# Tuning a nanobody against a nitrite reductase subunit

The target is the small subunit of nitrite reductase (NAD(P)H) from Verrucomicrobiota.

Target sequence: MKKVAQTPFNKICEMNDIPHNAGVCALVDGKQIALFRIGDENELYAISNYDPFSKANVISRGIVGTMGEIPKVASPIYKQQFNLTNGQCIDNPKVSIPTYPIREQGGVVYVSAIENC

Starting nanobody: EVQLLESGGGLVQPGGSLRLSCAASGRSRRFYAMGWFRQAPGKGREFVATITRIGGTTYYGDSVKGRFTISRDNSKNTAYLQMNSLRAEDTAVYYCAAIRFANGNADDEEFYDYWGQGTQVTVSS

Computed backbone of the complex, before any changes:
Amino acid sequence: MKKVAQTPFNKICEMNDIPHNAGVCALVDGKQIALFRIGDENELYAISNYDPFSKANVISRGIVGTMGEIPKVASPIYKQQFNLTNGQCIDNPKVSIPTYPIREQGGVVYVSAIENC
Amino acid sequence: EVQLLESGGGLVQPGGSLRLSCAASGRSRRFYAMGWFRQAPGKGREFVATITRIGGTTYYGDSVKGRFTISRDNSKNTAYLQMNSLRAEDTAVYYCAAIRFANGNADDEEFYDYWGQGTQVTVSS
Repeated sequence: MKKVAQTPFNKICEMNDIPHNAGVCALVDGKQIALFRIGDENELYAISNYDPFSKANVISRGIVGTMGEIPKVASPIYKQQFNLTNGQCIDNPKVSIPTYPIREQGGVVYVSAIENC
Repeated sequence: EVQLLESGGGLVQPGGSLRLSCAASGRSRRFYAMGWFRQAPGKGREFVATITRIGGTTYYGDSVKGRFTISRDNSKNTAYLQMNSLRAEDTAVYYCAAIRFANGNADDEEFYDYWGQGTQVTVSS
């Protein structure tokens, strides 16, 4: 018997709606999720918009960069940096924010509000 | 346009070893992760192992943990699966697969965007 897919994805936007090397905030099943489109291969990342250091929903307005191969975003308030692949704060590894599944098909971006483990 | 090519399959005796390779080519080569699934005759596809590009984090299926080791060479866009202490139940077609975008659900085939054609591994006396 074939199992039914269990991860719910929501159609969110088109790839081009996410500015290159920058982010936007999306509301996904009631959660504010920051979406980023980065680099020449259009790498997509979905991370919580909530910055626990400033206690504000501002991550999508952060400045994108890299540390070696690690894509990161710096919060606009106190400049704390988060690894986009896993949500860990680079400057304080005891702190992490959630990341979320993200996909693209035919130029359309899909996101799940079920946190990555 | 993205192609994953498996190699290294074959016939081996129980207790033997094989090393599989999966080379990625095409336009998009900076995958978040590369790994293997396998499918034995009459069975569903089973997660074997995966490794992330950034950090080199590895994940293994319970049935292969301790016997199989996954590695990758990012300069060659190639992943390797070292299979030791092979058993008859390891007989399957092994498919290379890749995840395009970062996520934490590496053992779920739903998240794999690209698939190879498969290579046969047969463990038999």

All structures and binding effects here are model predictions, and experiments might show something different.

## CDR3 and the target's Pro101–Glu104 stretch

The binder's Asn103 (numbered sequentially along the chain, not by an antibody scheme) rests against target Pro101. What would you expect N103T to do to binding, if anything? Probably nothing, by the prediction. Thr103 rests on the same proline, so one small polar residue seems able to replace another, although binder Ala102 and Phe111 lose some packing. The starting design remains the baseline.

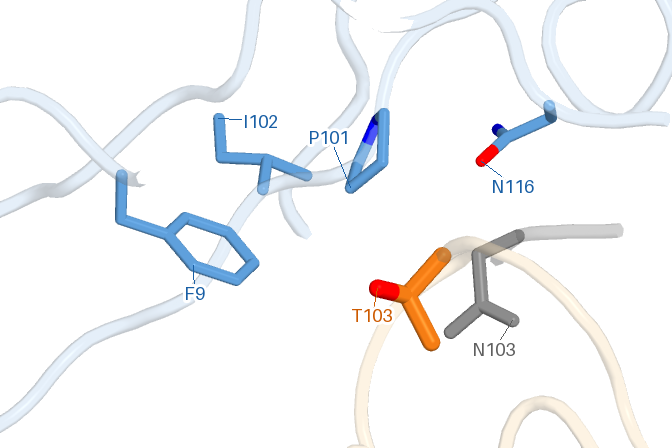
N103T beside target Phe9, Pro101, Ile102 and Asn116, with the old side chain gray, the new one orange and target residues blue. Dashes in these pictures mark polar contacts in a single prediction; some don't hold up in repeat predictions, and the text doesn't count them.

The binder's Phe101 lies against target Glu43, Leu44, Ile102, Arg103 and Glu104. Does F101E leave binding unchanged? No, predicted binding falls sharply, and the variant cannot be placed on the target with confidence. Losing the ring's broad surface is the likely cause, and a negative charge near the target's glutamates may add to it. Phe101 stays.

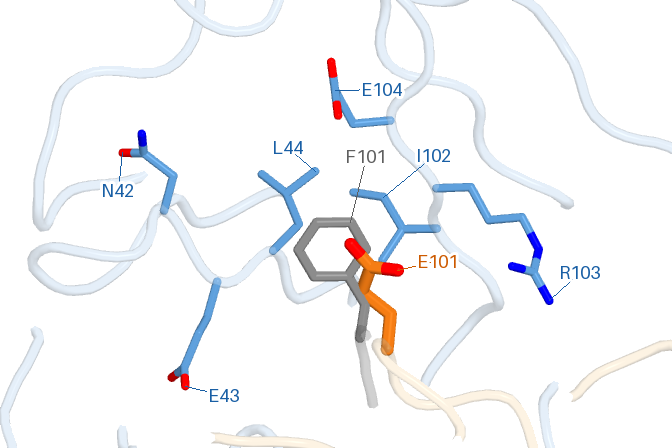
F101E with target Asn42, Glu43, Leu44, Ile102, Arg103 and Glu104.

Is F101I, which puts a branched hydrocarbon in that same spot, a gain or a loss? Seemingly a large loss, again with no trustworthy modelled complex. Since an uncharged, greasy replacement also fails, the site probably needs the size and flat shape of the ring. The baseline is unchanged.

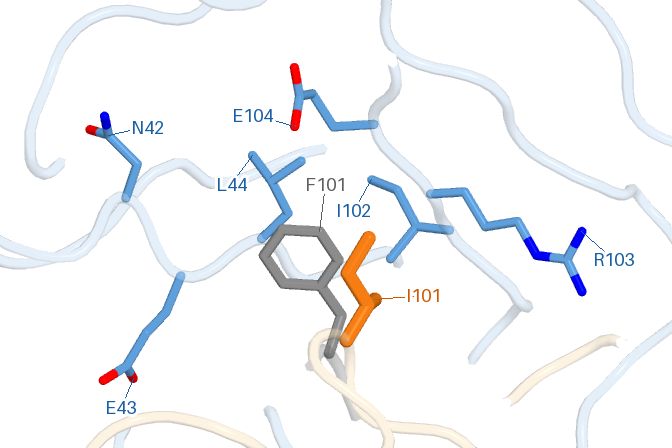
F101I laid onto the earlier design's pose, with target Asn42, Glu43, Leu44, Ile102, Arg103 and Glu104.

## CDR1 at Glu41, and the middle of CDR3

In CDR1, Ser28 hydrogen-bonds to target Glu41. True or false: S28P strengthens binding. True, predicted binding improves. Pro28 packs against Glu41, while binder Arg100 gains a hydrogen bond to that residue's backbone and binder Ile54 reaches target Pro71. Proline restricts the backbone, so it may hold the loop in a useful shape. S28P enters the baseline.

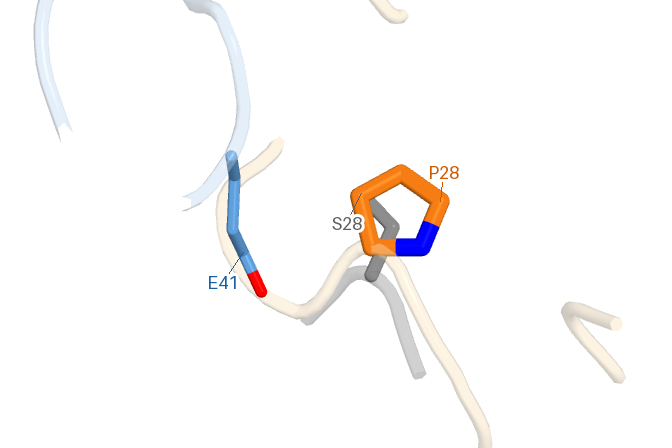
S28P next to target Glu41.

The binder's Phe31 has no stable contact with the target, and its Asn103 sits on target Pro101. How would you expect F31L + N103T to affect binding? The pair probably weakens it, and is dropped. Thr103 hydrogen-bonds to target Asn116 and Leu31 makes no lasting contact, but CDR1 loosens: Pro28 and Arg29 lose their hold on target Glu41, and Arg30 its salt bridge to target Asp40. Phe31 may support the loop from within, though this round does not separate the substitutions.

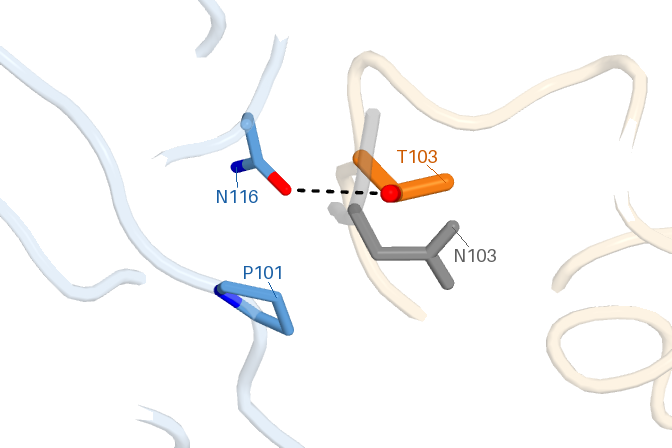
N103T, one substitution of the pair, with target Pro101 and Asn116.

The binder's Ala102 only grazes target Leu44, Thr85, Tyr100, Pro101, Ile102 and Asn116. Is binding the same after A102N? No, it goes up in the model. Asn102 forms a backbone-to-backbone hydrogen bond with target Ile102, while binder Glu110 and Asp113 let go of target Arg103. The new bond uses no side-chain atoms, so asparagine may help by favoring a loop shape that lines up the two backbones. A102N is carried forward.

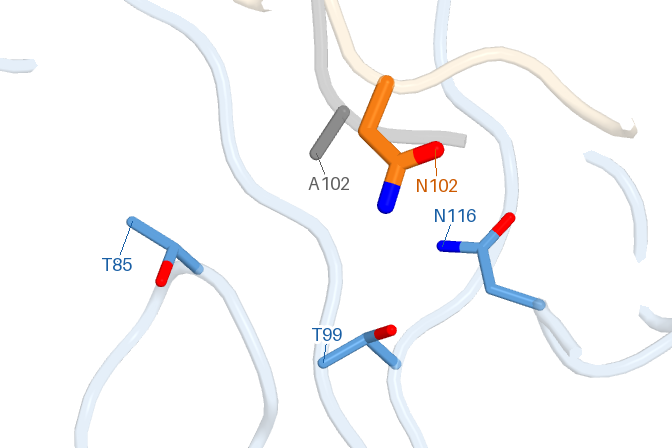
A102N with target Thr85, Thr99 and Asn116.

The binder's Arg30 forms salt bridges with target Asp40, Glu41 and Glu43, and its Asp108 pairs with target Lys3. Would you call R30K + D108W a gain or a loss? The prediction points to a loss, so neither is kept. Lys30 still contacts Glu41, but its only salt bridge is to Glu43. Trp108 trades a charge pair for packing on target Lys3, Val4 and Ala5. Arginine's wide charged tip plausibly spans an acidic cluster better than lysine's, but either substitution could be responsible.

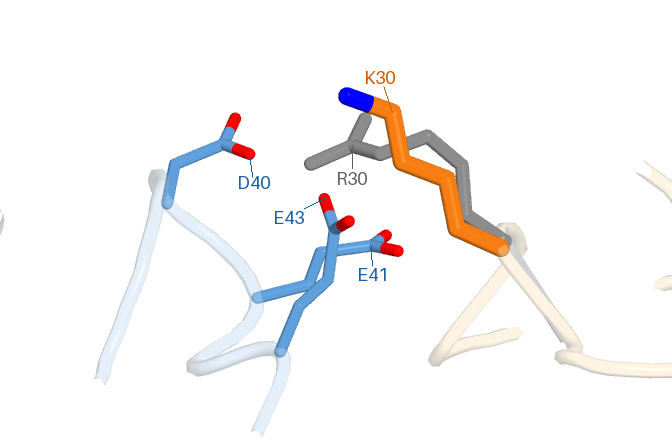
R30K, from the pair, with target Asp40, Glu41 and Glu43.

## CDR2, CDR3 and the surface around Thr85 and Phe9

Gly55 in CDR2 makes no consistent target contact, and the binder's Asn103 now only brushes target Phe9, Pro101, Ile102 and Arg103. True or false: G55E + N103T strengthens binding. True, computed binding improves, and both join the baseline. Glu55 hydrogen-bonds to target Asn83 and Thr85, polar groups that suit a carboxylate, while Thr103 packs on target Phe9. N103T alone made little difference earlier, which hints at Glu55, but that was on another baseline and the credit cannot be divided.

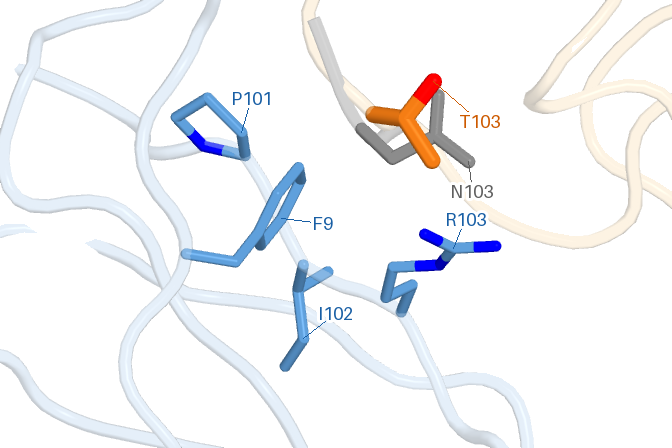
N103T, made together with G55E, beside target Phe9, Pro101, Ile102 and Arg103.

With the binder's Thr103 now against target Phe9, what should T103L do to binding? Probably weaken it, the model suggests. Leu103 packs on both Phe9 and Arg103 of the target, but other contacts go: binder Arg100 with target Glu104, binder Phe101 with target Glu43, and binder Asp108 with target Lys3. The larger hydrophobic side chain may nudge CDR3 out of position. Thr103 stays.

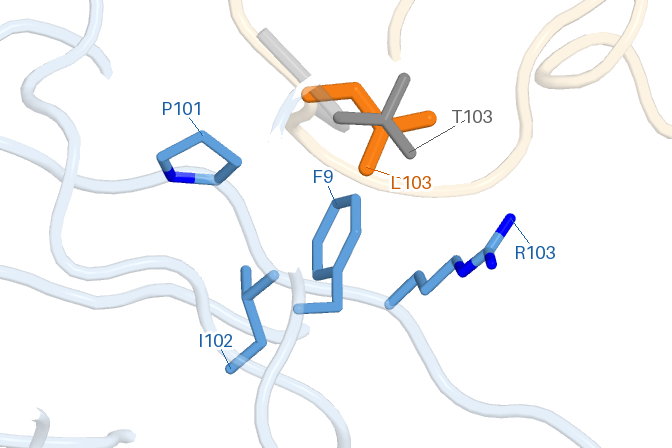
T103L with target Phe9, Pro101, Ile102 and Arg103.

The binder's Arg27 has a salt bridge to target Glu41, and its Asn102 makes the backbone bond to target Ile102. Does R27S + N102G leave binding unchanged? No, predicted binding goes down, and the baseline stands. Ser27 has no steady partner and Gly102 only skims the surface, without the backbone bond. Binder Arg29 picks up a salt bridge to Glu41, but packing by binder Ile54, Phe101 and Thr103 thins. The lost charge, a floppier CDR3 or both could explain the drop.

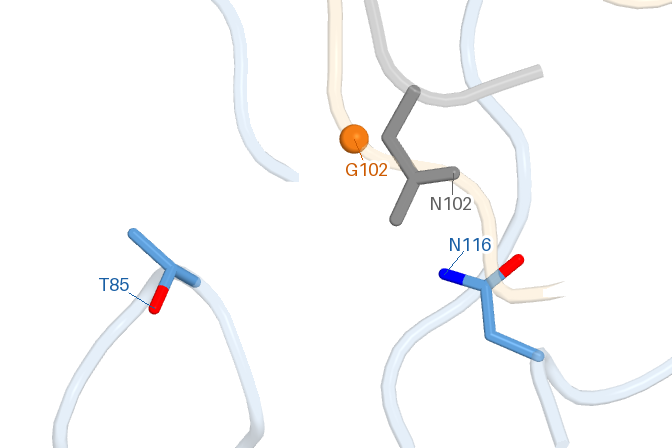
N102G, made together with R27S, near target Thr85 and Asn116.

## CDR2 and the target's Glu69–Pro71 stretch

The binder's Ile54 nestles against target Pro71 and Thr85. Is I54G a gain or a loss for binding? Seemingly a large loss in the model, so Ile54 is retained. Gly54 makes only glancing contact with target Glu69 and Ile70. Binder Glu55 loses its bond to Thr85, some CDR3 contacts disappear, and new hydrogen bonds from binder Arg53 do not compensate. Isoleucine probably provides a hydrophobic anchor that also positions its neighbors.

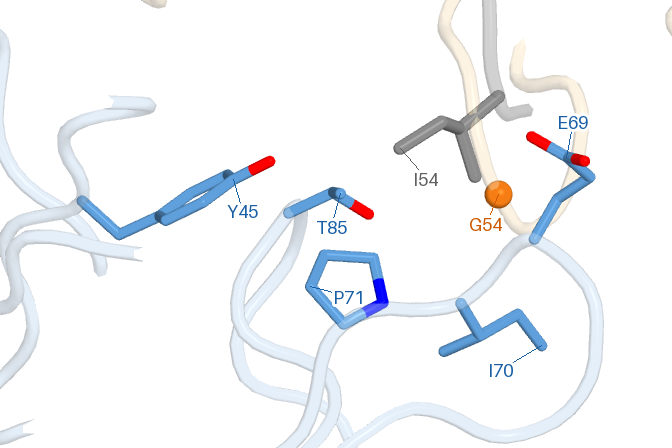
I54G with target Tyr45, Glu69, Ile70, Pro71 and Thr85.

Next door, the binder's Arg53 forms salt bridges with target Glu43 and Glu69. True or false: R53N strengthens binding. False; binding is predicted to get weaker. Asn53 finds no regular partner, and binder Thr103 slips off target Phe9. A short, neutral side chain presumably has neither the reach nor the charge to link those glutamates. The baseline keeps Arg53.

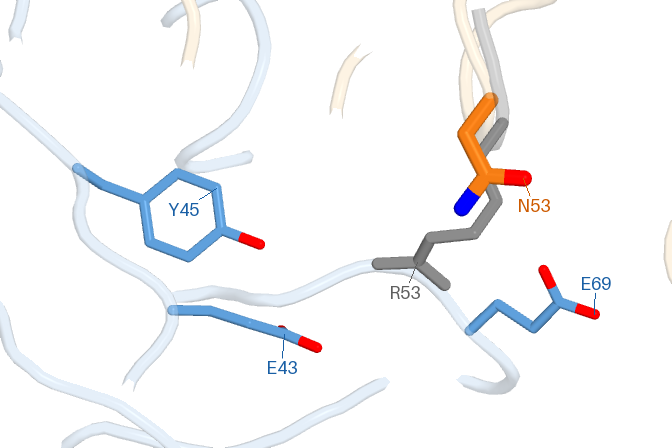
R53N with target Glu43, Tyr45 and Glu69.

## Along CDR3 and the neighboring loops

The binder's Glu110 lies in only faint contact with target Arg103. What, if anything, would you expect from E110S? Probably nothing: the computed result is about the same. Ser110 is just as loosely engaged, which suggests that the opposite charges were contributing little. The substitution is not adopted.

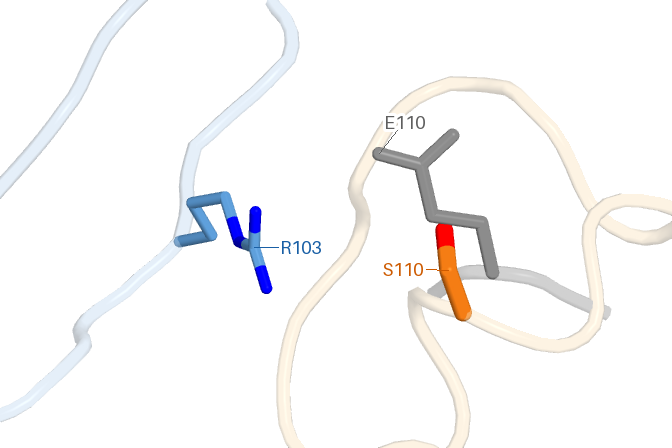
E110S near target Arg103.

The binder's Gly56 has no persistent target contact, while its Asp108 pairs with target Lys3. Does G56R + D108P leave binding unchanged? Yes, essentially unchanged in the prediction. Neither Arg56 nor Pro108 engages the target steadily. The Lys3 salt bridge looks dispensable, as exposed charge pairs often are, unless the two substitutions offset each other. The baseline stays as it is.

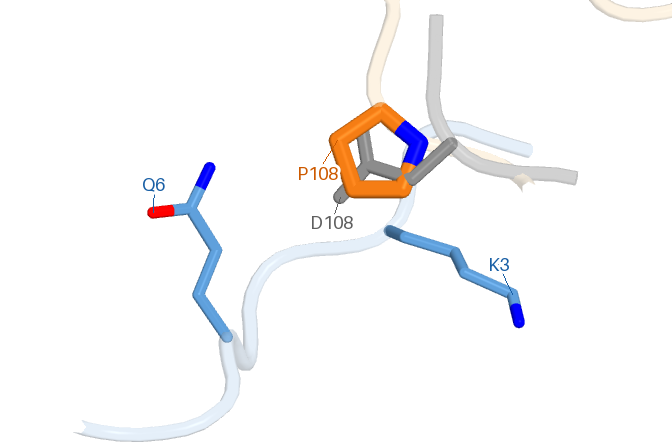
D108P, made together with G56R, near target Lys3 and Gln6.

The binder's Gly104 lightly touches target Pro101 and Asn116. Is G104Q, in your view, a gain or a loss? Seemingly a loss, going by the model, and Gly104 stays. Gln104 hydrogen-bonds to the backbone of target Thr85 and packs on Asn116. However, binder Phe101 loses target Glu43, Thr103 loses target Phe9, and Asp108 loses target Lys3. Making room for a side chain may shift the loop at a cost greater than the new contacts repay.

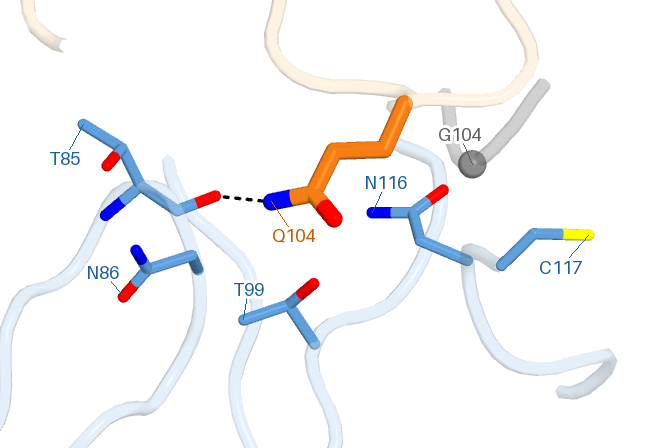
G104Q, with the old binder laid onto the new pose, beside target Thr85, Asn86, Thr99, Asn116 and Cys117.

The binder's Pro28 packs on target Glu41, and its Gly56 still has no regular contact. True or false: P28S + G56R strengthens binding. False; predicted binding is essentially unchanged, and the pair is left out. Ser28 regains its hydrogen bond to Glu41, and Arg56 just brushes target Glu69. Binder Arg27 and Arg53 lose salt bridges to Glu41 and Glu69 respectively, while binder Glu110 gains one to target Arg103. Proline's earlier advantage may depend on the surrounding sequence, or Arg56 may mask its loss.

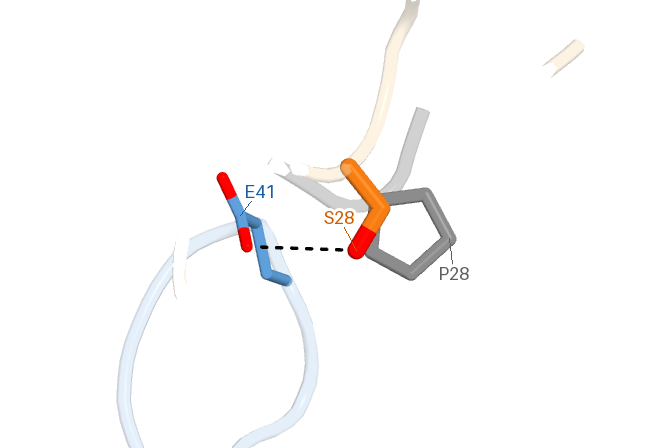
P28S, made together with G56R, next to target Glu41.

The binder's Asn105 hardly meets target Lys3. How would you expect N105V to affect binding? Probably not at all, by the prediction. Val105 packs against Lys3, but binder Thr103 loses its packing on target Phe9, so the changes may cancel. Asn105 is kept.

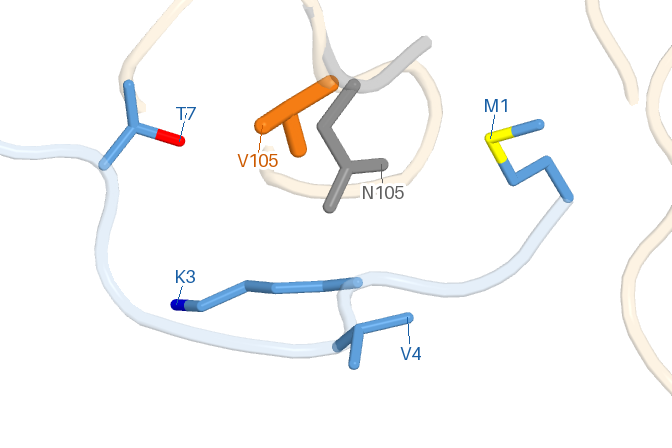
N105V with target Met1, Lys3, Val4 and Thr7.

## The whole interface

The best design overall carries S28P + G55E + A102N + N103T. It is predicted to bind far better than the starting nanobody, with a confidently modelled interface.

Final nanobody: EVQLLESGGGLVQPGGSLRLSCAASGRPRRFYAMGWFRQAPGKGREFVATITRIEGTTYYGDSVKGRFTISRDNSKNTAYLQMNSLRAEDTAVYYCAAIRFNTGNADDEEFYDYWGQGTQVTVSS

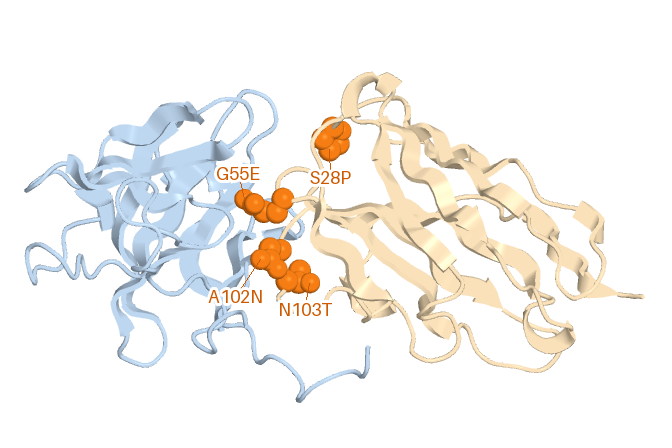
The final complex, with the target pale blue, the binder pale orange and side chains that differ from the start shown as orange spheres.

The predictions favor two hydrophobic anchors on the binder. One is an aromatic ring at 101, against target Glu43, Leu44, Arg103 and Glu104. The other is isoleucine at 54, against target Pro71 and Thr85. Replacing Phe101 with glutamate or isoleucine, or Ile54 with glycine, brings the largest predicted losses.

Around these, the target's acidic surface favors long, positive side chains. Binder Arg53 links target Glu43 and Glu69, Arg30 spans target Asp40, Glu41 and Glu43, and Arg27 and Arg100 pair with target Glu41 and Glu104 respectively. Only Arg53 is tested alone. Glutamate at binder 55 appears to suit target Asn83 and Thr85, though it arrives as part of a pair.

Loop shape seems to matter too. The models favor asparagine at binder 102 for backbone pairing with target Ile102, a small polar residue at 103 and glycine at 104. Proline at 28 helps in at least one setting, and Phe31 is safer left alone. Positions 56, 105, 108 and 110 look more forgiving. The predictions argue against removing the anchors, shortening Arg53 or adding bulk at 103 and 104, where new contacts come at the expense of existing ones.